Scientist: One helical threonine on the target touches several loops of the starting antibody Fv. The target is a C_GCAxxG_C_C family protein from Rhodospirillales.

Its sequence is: MSERIETAIEIFGPENCNCSQAVAVAFGEDVGMEKPMAMDVARGFGGGIGRFGLTCGAVTGALMILGLKVSKDEPDEKKAKAKAYEMAGEFRTKFEARHGTMECKSLVGIDLSTEEGKKLNDEKKITRTLCPDFVRTAAEILDDMV

The starting design is: VH: QVQLVQSGAEVKKPGSSVKVSCKASGGTLSYYPVSWVRQAPGQGLEWMGWIIPKDGIENYAQKFQGRVIITADESSNTAYMELNSLKSEDTAVYYCAKNGPPDDDSGYSSPRDPFGIWGQGTMVTVSS VL: DIVLTQTPLSLPVSLGDQASISCRSSQSLTLINGITFLHWYLQKPGQSPKLLIYKASNRASGVPDRFSGSGSGTDFTLKISRVEAEDLGVYFCSQMDVIFEATFGAGTKLELK

This is the structural model for those sequences.
Amino acid sequence: MSERIETAIEIFGPENCNCSQAVAVAFGEDVGMEKPMAMDVARGFGGGIGRFGLTCGAVTGALMILGLKVSKDEPDEKKAKAKAYEMAGEFRTKFEARHGTMECKSLVGIDLSTEEGKKLNDEKKITRTLCPDFVRTAAEILDDMV
Amino acid sequence: QVQLVQSGAEVKKPGSSVKVSCKASGGTLSYYPVSWVRQAPGQGLEWMGWIIPKDGIENYAQKFQGRVIITADESSNTAYMELNSLKSEDTAVYYCAKNGPPDDDSGYSSPRDPFGIWGQGTMVTVSS
Amino acid sequence: DIVLTQTPLSLPVSLGDQASISCRSSQSLTLINGITFLHWYLQKPGQSPKLLIYKASNRASGVPDRFSGSGSGTDFTLKISRVEAEDLGVYFCSQMDVIFEATFGAGTKLELK
């Protein structure tokens, strides 16, 4: 198991990194992204893009890393875009094979954008309990691709 | 394979407390939730709560909230369940169980995963 | 709380019979992504429960293929194609809901006629 995978899991938390930040920070150095930049760029993607339950932050963080990897490897923009989309598709297939969806709301089973959903999450620690698995899955897929 | 070995049977008086231990061998508990389930004589199974030993996150069944304390000691690979203010109705076999399929070696499982590995059970008898 | 209702509560059989046990949930156990958190256990006399089927249809390691699980939403079934003596005991279904509240069915006792 890669040290990057363990790092992503350990730094995820409400007082540290959201899912997107956790993945981006754990893999950022290997694609030329320093920790401050990774924290900044990924910040808005927590809770499925700002708690709206859309794309899982572990997925968006991984796609940021894949985009930077493509930039290092492919200087031609048309080829870079094609390669990035290919890698995003491979990531999606592997993530969905394990979890069935990339949608945060569907993965956690509550709507974090509502006051009721936020209260349930705070009381029952739903994302804190479930999201490490999504972060681990994203990190494991990245470990094979980066 | 992980095995769960629980502490021995106990006889308690009403109003007292009991603390049952659940030690894992053959693998580390880590991010696997450890659940506690009880069974009164001749009755069905009743979930009490779980803990994730690595990060200390815990959840309790509503029925037991305020009476049960579930803890874990990662260094000894052991989980504990303490039930306070015992009543005769608490007479039961208490099981610990590791969440996740029995042969899961990934280091992680969800609380929504099945109870894959069970301890042998600890009989707790509450009588005056 | 989600209530799991098992039927029948007692199932007398002869060895070699087919057996079918139902578990009905008061709410859907199938998430939008299709994952279902319904599990089946067997408890033999004097023993701890053992996992048989998880997530509705997946057999646990070491469970014979005469056991199968099916269903989605609120209706689930455990089938045994040819009952053997070691299959006798009490069968429980279980679930853990989205807010981490777990419940069990009352059990189905599979016993000889």

What surrounds that threonine?

Colleague: Thr129 lies against H:Trp50, H:Pro111 and L:Phe100, and its backbone hydrogen-bonds to H:Tyr108. H: and L: mark the binder's heavy and light chains, target residues have no prefix, and numbering is sequential along each chain. All structures and binding effects here are computed, not measured.

Scientist: What happens with H:Ser30Arg, H:Lys54Tyr and H:Ser110Trp together?

Colleague: That variant ranks far worse than the start. Originally, H:Ser110 grazes Leu130, while the other two hold no lasting contact. The variant cannot be placed reliably on the target, so its contacts offer no explanation.

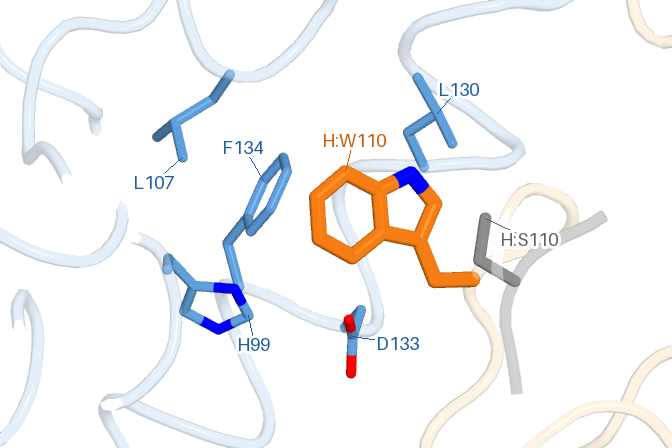
H:Ser110Trp is shown near Leu130 and Asp133, with the old side chain gray, the new one orange and target residues blue. These views use one predicted model apiece and draw its polar contacts as dashes; the text goes by what most predictions agree on, which may be fewer bonds.

Scientist: And H:Lys54Tyr with H:Pro111Asn and L:Phe100Leu?

Colleague: They are predicted to diminish binding sharply. The original proline rests on Thr129, and the phenylalanine covers Ile126, Thr129 and Leu130. With no dependable model of the new complex, no single change can be blamed. The starting design stays.

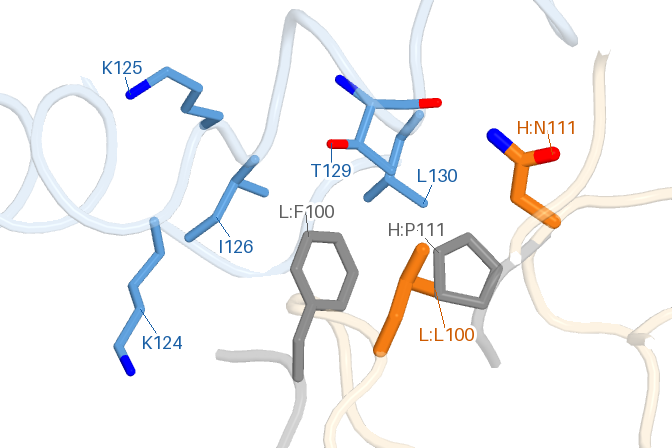
L:Phe100Leu and H:Pro111Asn are overlaid on the earlier pose beside Ile126, Thr129 and Leu130.

Scientist: What about H:Ser30Arg alone?

Colleague: It ranks better and becomes the best design so far. Where the serine in CDR-H1 has no regular partner, arginine forms a salt bridge with Glu10. Neighbouring H:Tyr31 gains hydrogen bonds to Glu6 and Glu10 and contact with Met1. Engaging this acidic patch apparently outweighs losing the bonds from H:Asn59 and L:Glu101 to Lys124.

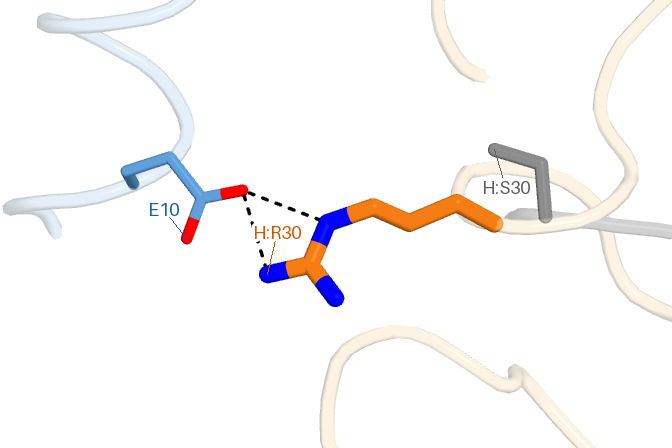
H:Ser30Arg is shown with Glu10.

Scientist: From there, how do H:Arg30His and L:Asn33Thr fare?

Colleague: The pair is expected to reduce affinity greatly. It replaces both the arginine paired with Glu10 and the CDR-L1 asparagine that bonds to the His99 backbone and touches Thr101. Histidine, shorter and mostly neutral, is plausibly a poor substitute, but the new arrangement is too uncertain to tell.

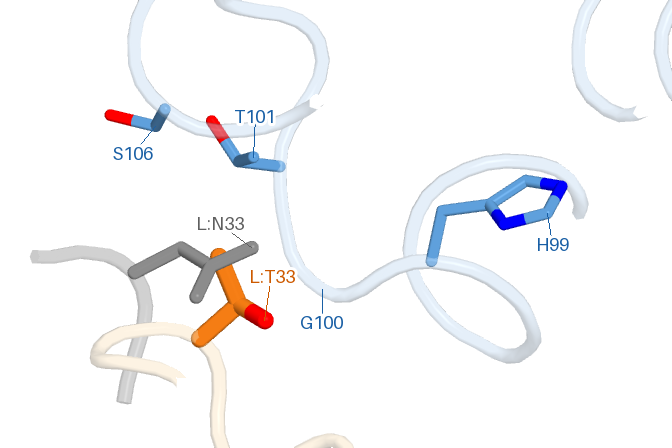
L:Asn33Thr is shown near His99, Thr101 and Ser106.

Scientist: What do H:Ser110Asn and L:Ile32Pro do?

Colleague: They are predicted to boost binding, and both are kept. In CDR-H3, serine only brushes Leu130 and Asp133, whereas the longer asparagine rests against the former and hydrogen-bonds to the latter. In CDR-L1, proline turns a glancing touch on Ser106 into packing against Ser106 and Gly109. H:Asp113 also gains a salt bridge with Arg98. Either change, or both, could be responsible.

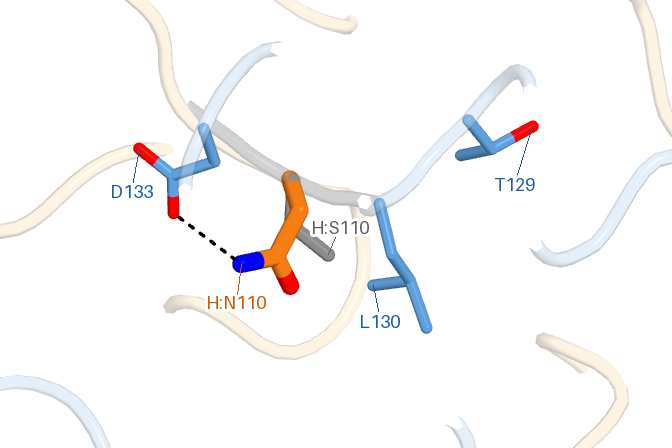
H:Ser110Asn is shown with Thr129, Leu130 and Asp133.

Scientist: How about H:Arg30Asn with H:Tyr108Trp?

Colleague: This ranks far worse than the best design so far. Asparagine gives up the Glu10 salt bridge, and H:Tyr31 loses its bonds to both glutamates. In CDR-H3, tryptophan keeps the tyrosine's contact with Asp133 and Arg136 but not with Ile9 or Pro132. Releasing the acidic patch probably matters, though the two effects cannot be separated.

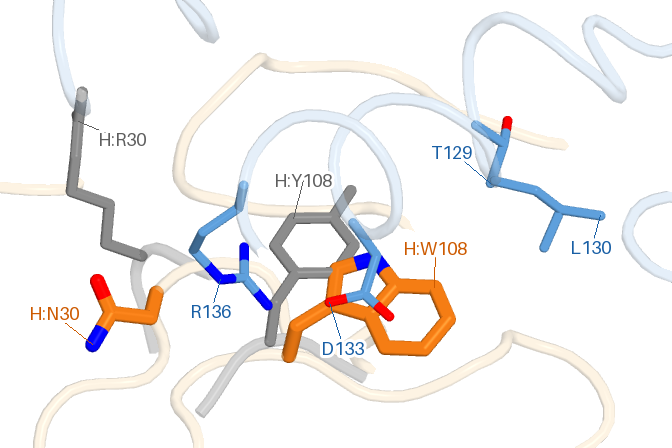
H:Tyr108Trp and H:Arg30Asn are shown with Asp133 and Arg136, the old binder overlaid on the new pose.

Scientist: And H:Gly107Glu?

Colleague: It is expected to reduce affinity. This CDR-H3 glycine skims Arg136 and Glu140, and glutamate merely skims Arg136 without forming a salt bridge. Contacts slip elsewhere, including the bond from H:Tyr31 to Glu6. The loop may be giving up glycine's flexibility for little return.

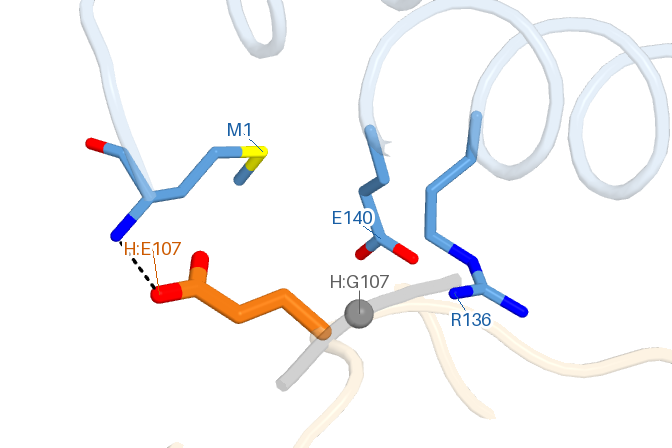
H:Gly107Glu is shown near Arg136 and Glu140.

Scientist: What if H:Gly107Glu comes with H:Lys54Tyr and H:Pro111Thr?

Colleague: Together they rank far worse. In CDR-H2, lysine's packing against Ile9 and Glu10 gives way to faint tyrosine contacts, and threonine only grazes Thr129, where proline sits snugly. The glutamate now pairs with Arg98, but H:Asp113 loses that partner. Other gains, such as a salt bridge from H:Asp55 to Arg128, apparently do not compensate.

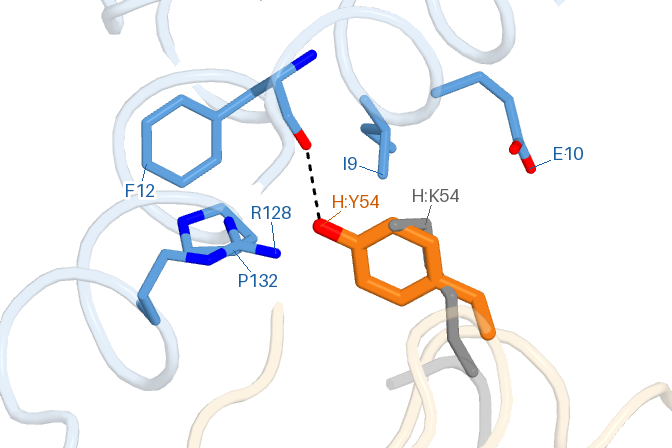
H:Lys54Tyr is shown among Ile9, Glu10, Phe12 and Arg128.

Scientist: What does H:Ser106Asp do?

Colleague: Predicted binding is essentially unchanged, so serine stays. Its hydrogen bond from CDR-H3 to Glu140 is traded for a slight touch on Arg98, which suggests that bond is dispensable.

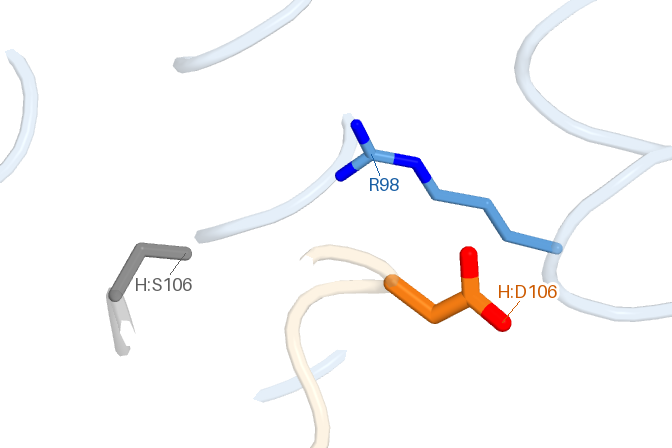
H:Ser106Asp is shown near Arg98, the old binder overlaid on the new pose.

Scientist: And H:Pro111Thr with L:Phe100Leu and L:Ala102Ile?

Colleague: This set is expected to enhance affinity, and all three carry forward. Proline simply lies against Thr129. Here threonine bonds to that residue's backbone, touches Leu130, and hydrogen-bonds to Asp133 through both its side chain and its backbone. Proline has neither the hydroxyl nor the backbone NH for this. In CDR-L3, leucine covers the same residues as phenylalanine, while position 102 has no lasting contact before or after. H:Lys54 also gains a bond to the Glu10 backbone. Threonine looks the likeliest contributor, but it is not isolated, and it lacks these bonds in the earlier combination.

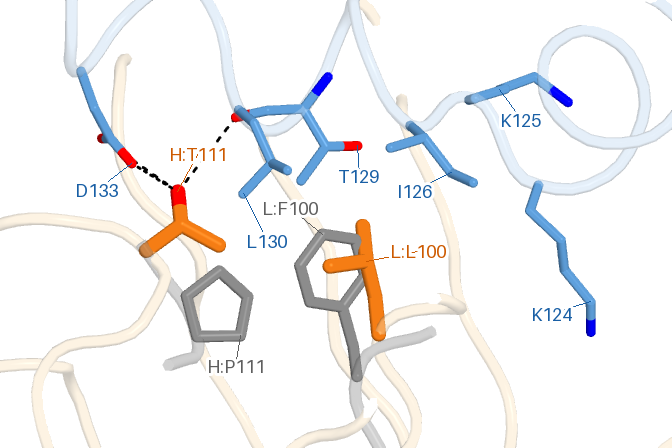
L:Phe100Leu and H:Pro111Thr are shown with Ile126, Thr129, Leu130 and Asp133.

Scientist: What does H:Lys54Tyr do by itself?

Colleague: It is predicted to diminish binding. Lysine hydrogen-bonds to the backbones of Glu10 and Phe12, while tyrosine instead leans on Ile9, Gly13 and Pro14. A flexible amine seems to suit these backbone carbonyls better than a ring does.

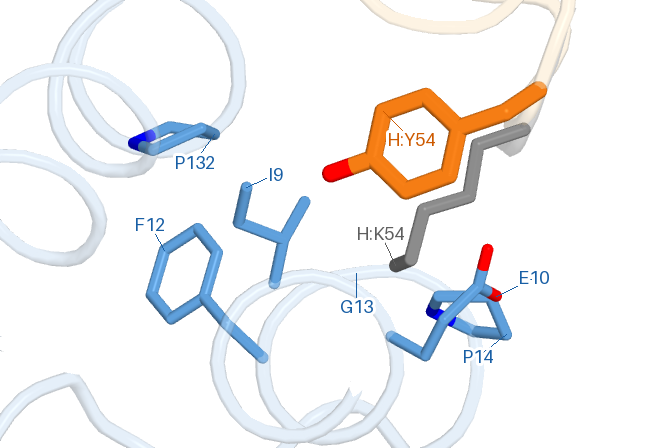
H:Lys54Tyr is shown beside Ile9, Glu10, Phe12, Gly13 and Pro14.

Scientist: And H:Thr111Tyr?

Colleague: That ranks far worse. Tyrosine still touches Thr129 and Leu130, but threonine's hydrogen bonds to Thr129 and Asp133 disappear. The inference is that a bulky ring holds its hydroxyl too far out to replace them.

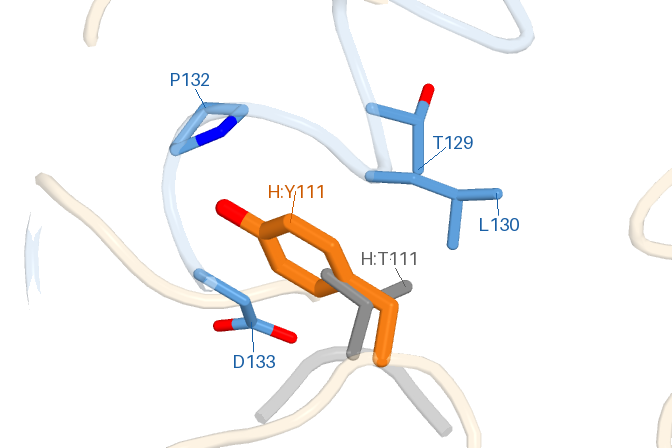
H:Thr111Tyr is shown with Thr129, Leu130 and Asp133.

Scientist: How do H:Lys54Tyr, H:Gly107Glu and H:Phe115Leu fare together?

Colleague: They rank worse than the best design so far. Lysine's bonds to the target backbone again vanish, and glutamate finds no steady partner where glycine's backbone bonds to Arg136. Neither residue at position 115 in CDR-H3 engages the target, so contacts say nothing about its share.

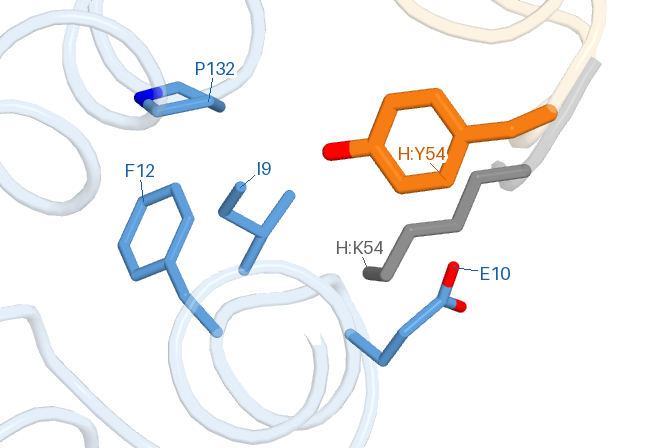
H:Lys54Tyr is shown near Ile9, Glu10, Phe12 and Pro132.

Scientist: What about H:Tyr31Arg?

Colleague: It is expected to reduce affinity substantially. Arginine forms salt bridges with Glu6 and Glu10 and still touches Ile9, but tyrosine both hydrogen-bonds to those glutamates and lies against them. H:Lys54 also loses its bonds to the target backbone. Matching charge apparently cannot replace the ring's fit.

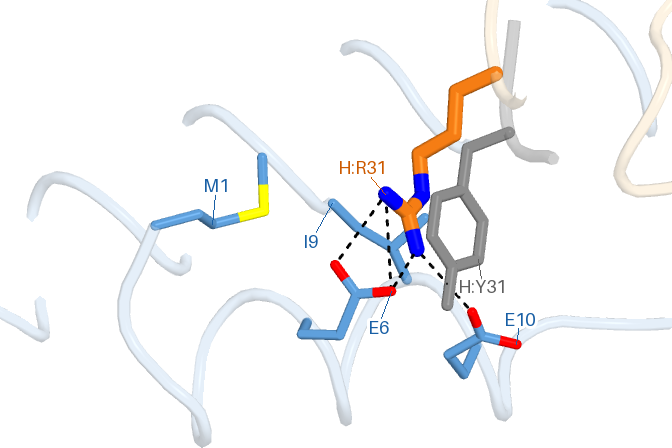
H:Tyr31Arg is shown with Glu6, Ile9 and Glu10.

Scientist: Which design is best overall?

Colleague: The one carrying H:Ser30Arg, H:Ser110Asn, H:Pro111Thr, L:Ile32Pro, L:Phe100Leu and L:Ala102Ile. It ranks far better than the start, and its interface is predicted with moderate confidence.

Its sequence is: VH: QVQLVQSGAEVKKPGSSVKVSCKASGGTLRYYPVSWVRQAPGQGLEWMGWIIPKDGIENYAQKFQGRVIITADESSNTAYMELNSLKSEDTAVYYCAKNGPPDDDSGYSNTRDPFGIWGQGTMVTVSS VL: DIVLTQTPLSLPVSLGDQASISCRSSQSLTLPNGITFLHWYLQKPGQSPKLLIYKASNRASGVPDRFSGSGSGTDFTLKISRVEAEDLGVYFCSQMDVILEITFGAGTKLELK

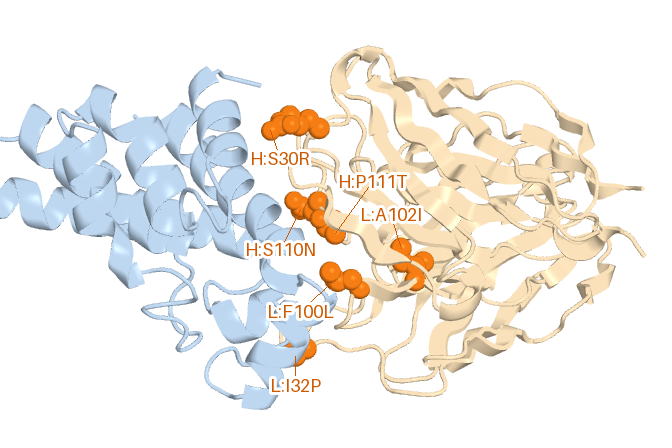
The final complex shows the target in pale blue and the binder in pale orange, with changed side chains as orange spheres.

Scientist: So what does this target want from a binder?

Colleague: Around Glu6 and Glu10, the predictions favor a long positive side chain in H:Arg30, a hydrogen-bonding ring in H:Tyr31, and the flexible amine of H:Lys54. Each is supported by a single-change variant.

Along Thr129, Leu130 and Asp133, they favor compact polar residues, H:Asn110 and H:Thr111, with hydrophobic cover from H:Trp50 and L:Leu100, and with L:Pro32 against Gly109. Those changes arrive in groups, so individual credit is less certain.

They disfavor tyrosine at heavy positions 54 and 111, glutamate in place of H:Gly107, and arginine in place of H:Tyr31, even though it adds salt bridges.